A helical protein surface that sets an exposed phenylalanine among charged side chains poses an awkward chemical problem. A binder has to cover the ring with something nonpolar, while offering partners to the nearby acids and bases or leaving them in water. The site considered here was of this kind. It lay on the 2'-5' RNA ligase from Caulobacter, and the binder was a nanobody of 120 residues.

The target sequence, which may be one domain of the protein: MPDTLQLGLPGLESPTPTDRLMFLLYPDRRTAERIALEAARLKRASGLAGPLLQTGRLHITLHHLGDYAGLPNDIVSKGRFAGDAVEAGAFEVVFDRAASFANRSGNNPFTLQGGEGIQPLIAFQKALGEKMAGAALRPDRSFTPHITLLYDRQVMPEQAITPISWTVSRFALVQSKLGRTQHIVLREWDLG

The starting nanobody: EVQLVESGGGLVQPGGSLRLSCAASGFTVSRSNMAWFRQAPGKEREFVAESLASGTKYYGASVVGRFTMSRDDSKNTVYLQMNSLRAEDTAVYYCAAVVRDSSGRATIYWGQGTLVTVSS

Backbone model:
Amino acid sequence: MPDTLQLGLPGLESPTPTDRLMFLLYPDRRTAERIALEAARLKRASGLAGPLLQTGRLHITLHHLGDYAGLPNDIVSKGRFAGDAVEAGAFEVVFDRAASFANRSGNNPFTLQGGEGIQPLIAFQKALGEKMAGAALRPDRSFTPHITLLYDRQVMPEQAITPISWTVSRFALVQSKLGRTQHIVLREWDLG
Amino acid sequence: EVQLVESGGGLVQPGGSLRLSCAASGFTVSRSNMAWFRQAPGKEREFVAESLASGTKYYGASVVGRFTMSRDDSKNTVYLQMNSLRAEDTAVYYCAAVVRDSSGRATIYWGQGTLVTVSS
């Protein structure tokens, strides 16, 4: 059935989202490999059963722009315009602890987290949010920087790790195919 | 000082055409990403078109095939040619620019807007 005949009918159920649009960043290859090694050590030491995320999928989500049944050109174009307006240099981040977030589904992300060493990342996420607002997008109101290592039924308390640090020099606008663990980079930007 | 001044809005019948202009001062259009947005009463501002400094162009799904964005670098001006206009194109149209200073700092600037009314 064509959906166009129903566009003017309030209250109709929205289609199930298939795509998620995000700003995110990836660690460089060497750092991602260091994170993957630490993740394997932590999984073994903690007795966690969930499979490790692939090294190439390790990332930090900066802003969630929305979930859609097919990405609207409008939101993608606003995302590109916002990213184009970012004025930031590269910055260092340090992740020095690991902890789980509790999830209603019981599929709990076990993550790397930080303290003072992630303050430059918080500042960057806020600056990007200001450019998003200037491009008629709605930035995330809260931000807890983290790198998901795996999902598990167990919830691990916070624990210290040997710090992992690197220089963040790029960020990306990314389409995630929900249910397919596939990220498509729509645009990348170099920092300073 | 950076300024963007839109003109060319007005009343037009459905199926008609209009050409909007955005005259820029205080920066060089040829080096900047330029865009058109619109806002209908009671609605959020909507992306219409973007022209990158590189020449790459993007269009909103609701206008693709009907609207064409162009630049005239010698006049430091961008244009929006709007064809096959529909009632739903009624909005205030805004020009926007990403302007980088000599330090690489980027700021988004907005024009004042020009009203386009599509009505029989």

All structures and effects described here are a structural model's predictions, plausible but never checked by measurement. Residues are numbered sequentially along each chain, without an antibody numbering scheme.

In the starting model, the target's F81 was surrounded by the nanobody's A35 from CDR1, E50 from CDR2, A96, V98 and I108 from CDR3, and F37 from the framework. Polar contacts lay around this cluster. The binder's N33 and R100 hydrogen bonded to the target's D84, and its E44 formed a salt bridge with the target's R138. Each trial mutated the best design so far, called the incumbent, and was judged against it.

Trial 1 changed T to G at position 107 and I to V at position 108, both in CDR3, and predicted affinity fell sharply. T107 had only grazed the target's K131, whereas I108 had packed against the target's F81, A85 and G134. The variant had no reliable pose. Valine is a carbon shorter than isoleucine and glycine makes a backbone more flexible, so either mutation could have loosened this part of the loop.

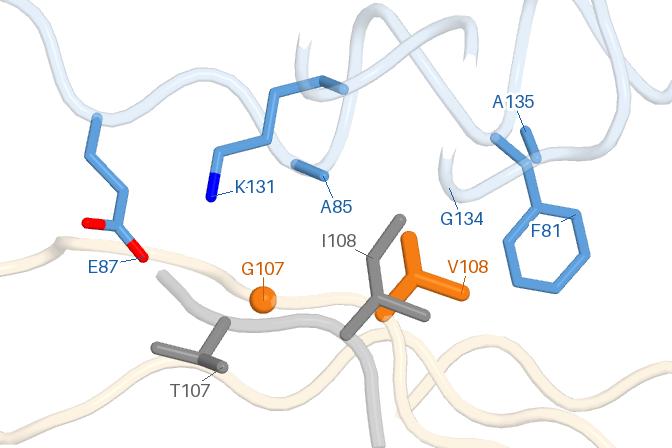
T to G at position 107 and I to V at position 108, near the target's F81, A85, K131 and G134, with old side chains gray, new ones orange and target residues blue. Here and below, any dashes link polar atoms that lie close in one sampled model; the discussion ignores those that don't recur across predictions.

Trial 2 replaced Y with F at position 58 in CDR2. Predicted affinity fell a long way. Both rings packed against the target's R80, as aromatic rings often do with arginine, so the contacts did not explain the loss. The only chemical difference was the hydroxyl, which may have suited the polar surroundings.

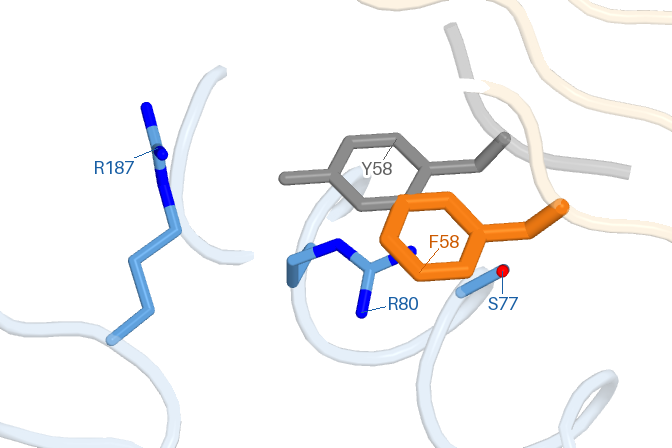
Y to F at position 58, with the target's S77, R80 and R187.

In trial 3, A to G at position 106 in CDR3 brought a large fall in predicted affinity. The alanine had packed on the target's A85 and made a backbone hydrogen bond to its K131. Glycine kept the bond but lost the packing. Elsewhere, the binder's I108 gained contact with the target's A135, and the binder's F47 lost contact with the target's K78. The methyl group probably both filled space and restrained the loop.

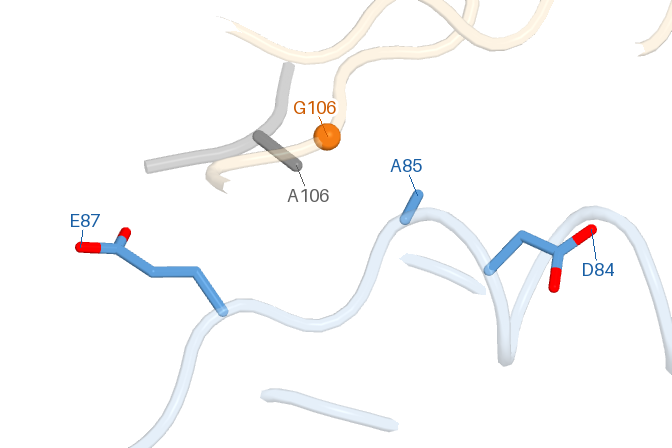
A to G at position 106, with the target's D84, A85 and E87.

Trial 4 combined Y to V at position 58 with R to K at position 100 in CDR3, and predicted affinity dropped steeply. Y58 had rested on the target's R80, and R100 had hydrogen bonded to the backbone of the target's D84. The model could not place the variant with confidence. Valine lacks a broad ring face, and lysine keeps arginine's charge without its flat array of hydrogen bond donors. Either difference might have been responsible.

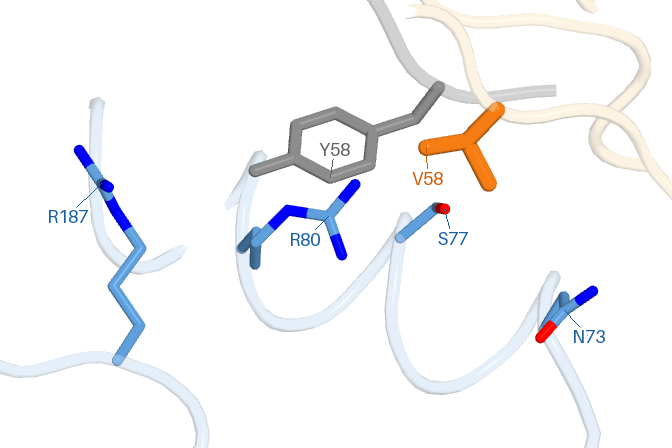
Y to V at position 58, with the target's N73, S77, R80 and R187.

Trial 5 made the mutation A to S at position 97 in CDR3. The fall in predicted affinity was large. A97 had made only marginal contact with the target's F81, yet the serine variant had no dependable pose. Lost contacts could hardly account for this, and the added hydroxyl may instead have disturbed the base of the loop.

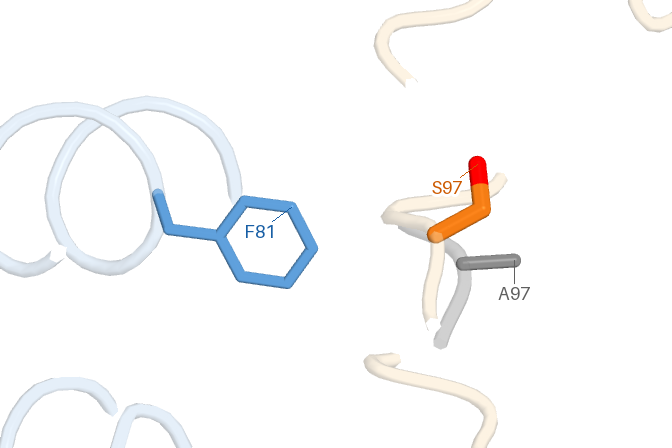
A to S at position 97, beside the target's F81.

With E to L at position 50 in CDR2, trial 6 saw predicted affinity fall heavily. The glutamate had packed on the target's F81 while lying close to the like charge of the target's D84. On paper, leucine would remove that repulsion and still suit the ring, but no convincing pose emerged. The acid apparently contributed more than its awkward neighbour suggested.

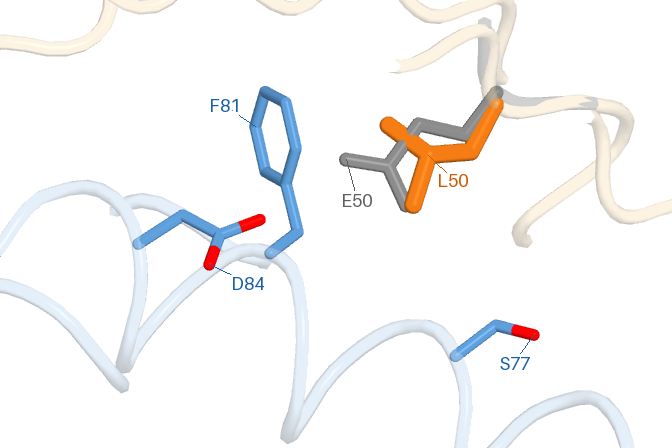
E to L at position 50, with the variant laid onto the earlier design's pose beside the target's S77, F81 and D84.

Trial 7 changed I to L at position 108, and predicted affinity was far lower. Isoleucine had touched the target's F81, A85 and G134 together, whereas the leucine variant could not be placed reliably. The two side chains are isomers, with isoleucine branching one carbon nearer the backbone. The result suggested that shape mattered here and that hydrophobicity alone was not enough.

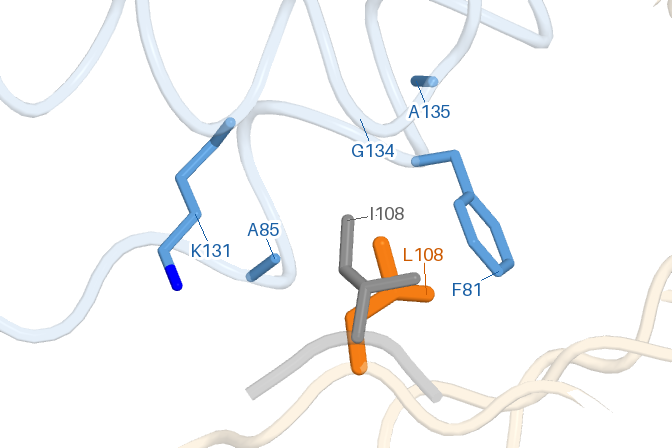
I to L at position 108, with the target's F81, A85, K131, G134 and A135.

In trial 8, the mutation was N to W at position 33 in CDR1. Predicted affinity fell greatly. The small amide had hydrogen bonded to the target's D84, and with tryptophan the model found no trustworthy pose. An indole can also donate a hydrogen bond, but from a much larger, rigid group that probably fitted poorly beside the aspartate.

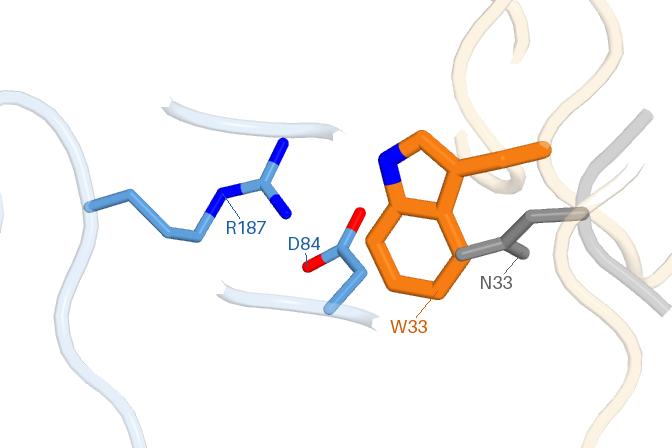
N to W at position 33, with the target's D84 and R187.

Trial 9 changed Y to L at position 59 in CDR2, and predicted affinity rose. The tyrosine had just brushed the target's N73, and the leucine made no steady contact with the target. The binder's F47 also lost its packing on the target's K78. These changes did not explain the gain, which may have come indirectly from how the nanobody settled against the helix. The L59 variant became the incumbent.

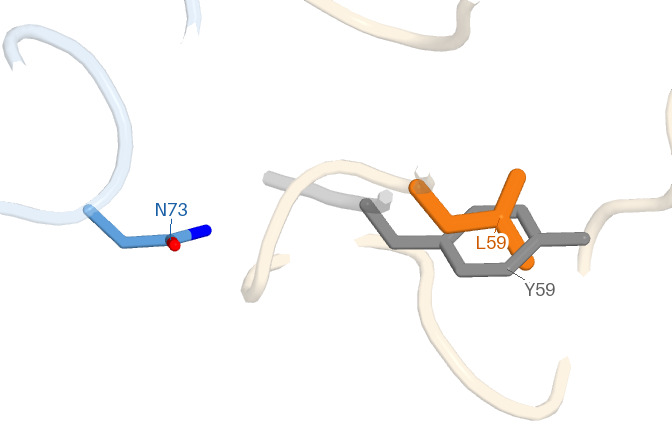
Y to L at position 59, near the target's N73.

Trial 10 paired A to N at position 96 with A to K at position 106, both in CDR3. Predicted affinity fell. In the incumbent, A96 had lightly touched the target's F81, while A106 had packed on the target's E87 and kept its backbone bond to K131. The variant bound in a different pose in the model. N96 packed on and hydrogen bonded to the target's R138, while K106 hydrogen bonded to the target's H64 and D67 and formed a salt bridge with its D140. These new polar contacts belonged to a less favorable arrangement, and the shift could not be assigned to either mutation alone.

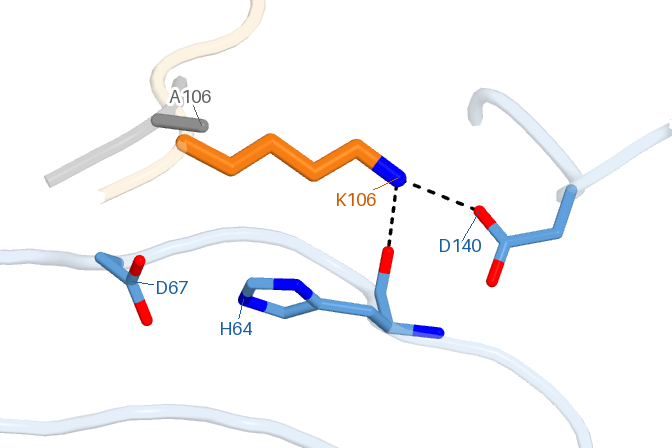
A to K at position 106, with the old binder laid onto the new pose beside the target's H64, D67 and D140.

Trial 11 introduced R to W at position 100 and A to R at position 106, and predicted affinity fell markedly. R100 had bonded to the backbone of the target's D84, and in this incumbent it had also packed against and formed a salt bridge with the target's E87. Tryptophan held no steady contact. R106 hydrogen bonded to the backbone of the target's D84 and V86, packed on its A85 and retained the bond to its K131. Meanwhile the binder's E50 lost contact with the target's F81. The new arginine thus took over some backbone bonding but did not replace the salt bridge, which may have been part of the cost.

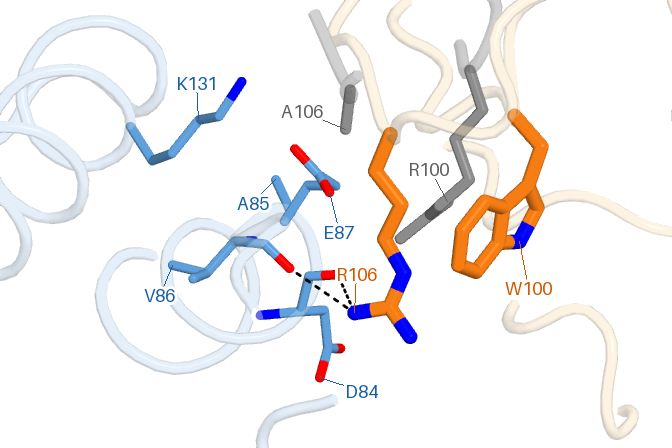
R to W at position 100 and A to R at position 106, with the target's D84, A85, V86, E87 and K131.

In trial 12, L to A at position 52 in CDR2 raised predicted affinity. The leucine had grazed the target's D84 and R187, and the alanine had no lasting target contact. Elsewhere, the binder's framework residue A61 gained a backbone hydrogen bond to the target's N73. Trimming a nonpolar group beside two charged residues may have let the surfaces sit together more comfortably. The new incumbent carried both A52 and L59.

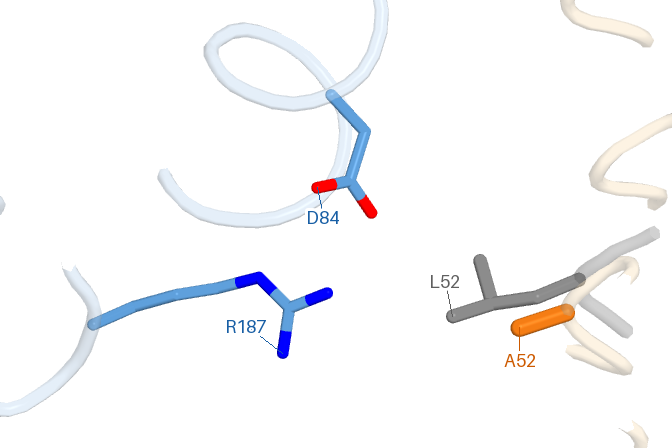
L to A at position 52, with the target's D84 and R187.

Trial 13 changed A to L at position 97 and I to L at position 108. Predicted affinity fell far below the incumbent's. A97 had lain at the fringe of the target's F81, and I108 had spanned the target's F81, A85 and G134. The variant gave no reliable pose. Leucine at 108 had already been costly by itself, so this result said little about extra bulk at 97.

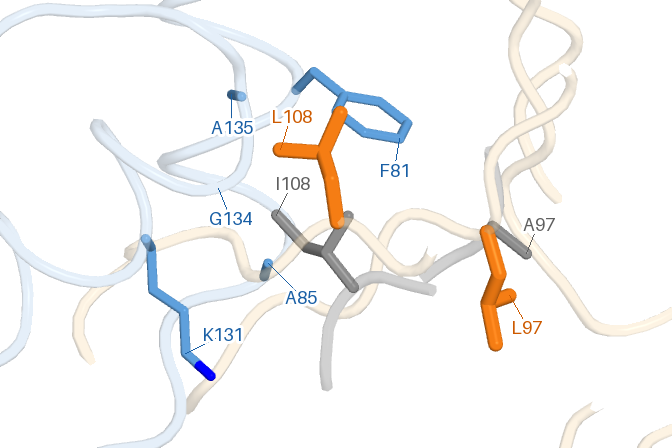
A to L at position 97 and I to L at position 108, with the variant laid onto the earlier design's pose near the target's F81, A85 and G134.

Trial 14 applied I to L at position 108 alone to the current incumbent, and the drop in predicted affinity was again large. This time there was a pose to inspect. Leucine still packed on the target's F81 but had lost A85 and G134. This supported the inference that isoleucine's shape let it bridge two helical segments of the target.

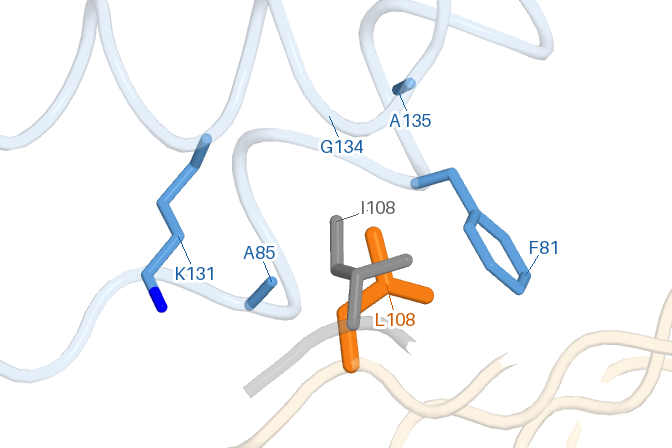
I to L at position 108, with the target's F81, A85, K131, G134 and A135.

For trial 15, the mutation was Y to T at position 58, and predicted affinity fell steeply. Threonine exchanged the ring's packing on the target's R80 for a hydrogen bond to the same residue. The binder's A61 lost both its bond to and its packing on the target's N73. Since phenylalanine had offered a ring without a hydroxyl, and threonine a hydroxyl without a ring, the position seemed to need the whole tyrosine.

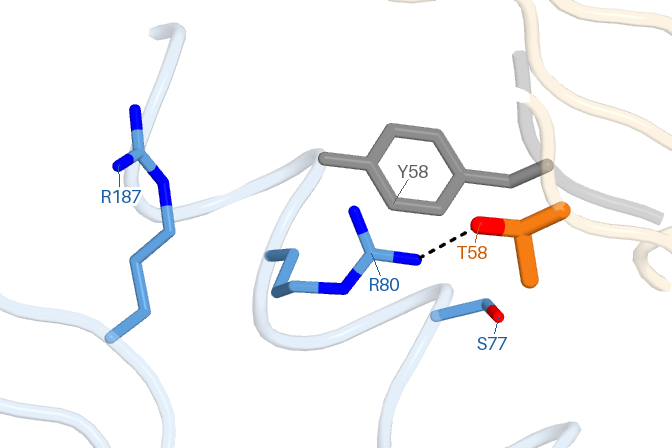
Y to T at position 58, with the target's S77, R80 and R187.

Trial 16 joined A to L at position 96 with G to A at position 104, both in CDR3. A large fall in predicted affinity followed. A96 had packed on the target's F81, G104 had only skimmed the target's E87, and the variant could not be positioned with confidence. Leucine may have crowded the space around the ring, or alanine may have hindered a turn that relied on glycine. The trial could not separate the two.

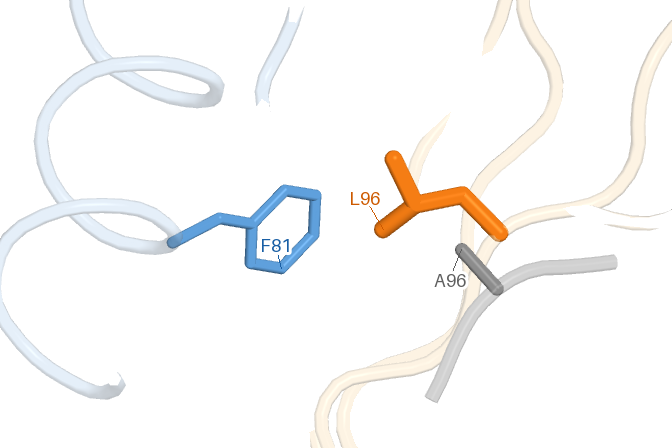
A to L at position 96, beside the target's F81.

Trial 17 changed E to D at position 50, and predicted affinity fell. In this incumbent, E50 had formed a salt bridge with the target's R80 as well as packing on its F81. Aspartate kept the salt bridge and stayed close to the like charge of the target's D84, but it no longer touched the ring. The binder's A96 also lost contact with that ring, and its A61 lost the bond to the target's N73. Taken with the leucine result, this suggested that the position needed both the charge and the length of glutamate.

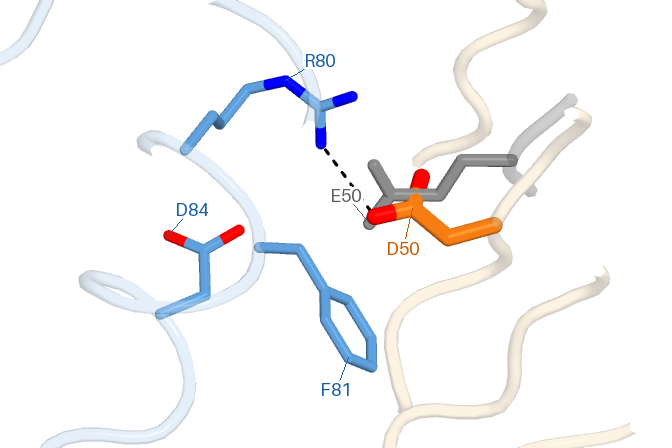
E to D at position 50, with the target's R80, F81 and D84.

Trial 18 combined T to S at position 56 in CDR2 with V to I at position 98 in CDR3. Predicted affinity rose. Neither residue at 56 made steady contact with the target. Isoleucine kept valine's packing on the target's F81 and A85 and extended it to D84, although the binder's R100 lost its salt bridge with the target's E87. The added carbon at 98 was a plausible source of the gain, but neither mutation was tried alone. Both were carried forward.

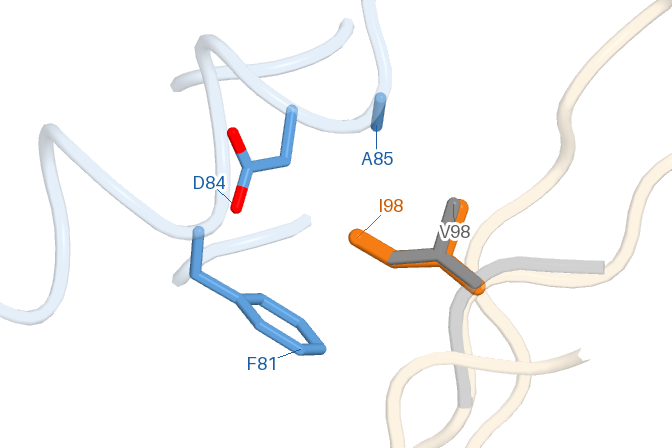
V to I at position 98, with the target's F81, D84 and A85.

The design from trial 18 was the best overall, with a confidently modelled interface and a predicted affinity far above that of the start. It carried L to A at position 52, T to S at position 56, Y to L at position 59 and V to I at position 98.

The final nanobody: EVQLVESGGGLVQPGGSLRLSCAASGFTVSRSNMAWFRQAPGKEREFVAESAASGSKYLGASVVGRFTMSRDDSKNTVYLQMNSLRAEDTAVYYCAAIVRDSSGRATIYWGQGTLVTVSS

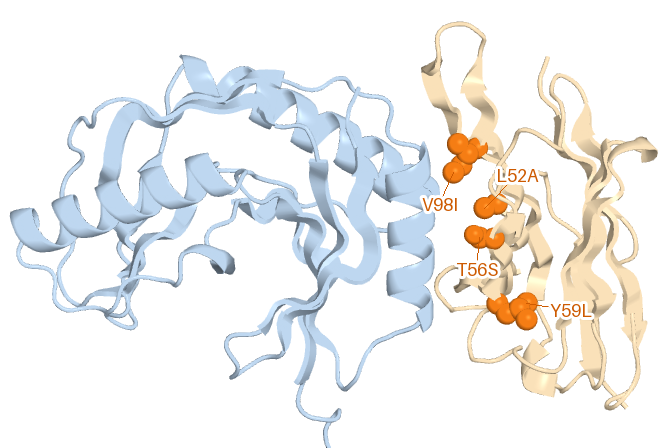
The whole final complex, with the target pale blue, the binder pale orange and the side chains that differ from the start as orange spheres.

The predictions favored a binder that enclosed the target's F81 with closely fitted side chains: alanines at 35 and 96, phenylalanine at 37, and isoleucines at 98 and 108. Isoleucine at 108 also reached the target's A85 and G134, and alanine at 106 added packing on A85. The target's R80 was best served by tyrosine at 58 and glutamate at 50, with the glutamate long enough to touch F81 as well.

Around this core, the favored design used asparagine at 33 and arginine at 100 to hydrogen bond to the target's D84. The binder's E44 and R105 paired with the target's R138 and E87, respectively. Further hydrogen bonds involving backbone atoms tied the binder's framework residues R45, F47, A61 and W110 to the target's K78, D74, N73 and G134, in that order.

The predictions disfavored leucine at 108, leucine or aspartate at 50, phenylalanine or threonine at 58, tryptophan at 33, serine at 97 and glycine at 106. Paired mutations that enlarged 96 or 106, or replaced the arginine at 100, also fared poorly, though the cause was less certain. What the predictions favored was keeping the shapes and charges of the core, adding at most a little bulk at 98, and using smaller side chains at 52 and 59, where the original residues had made only glancing contact with the target.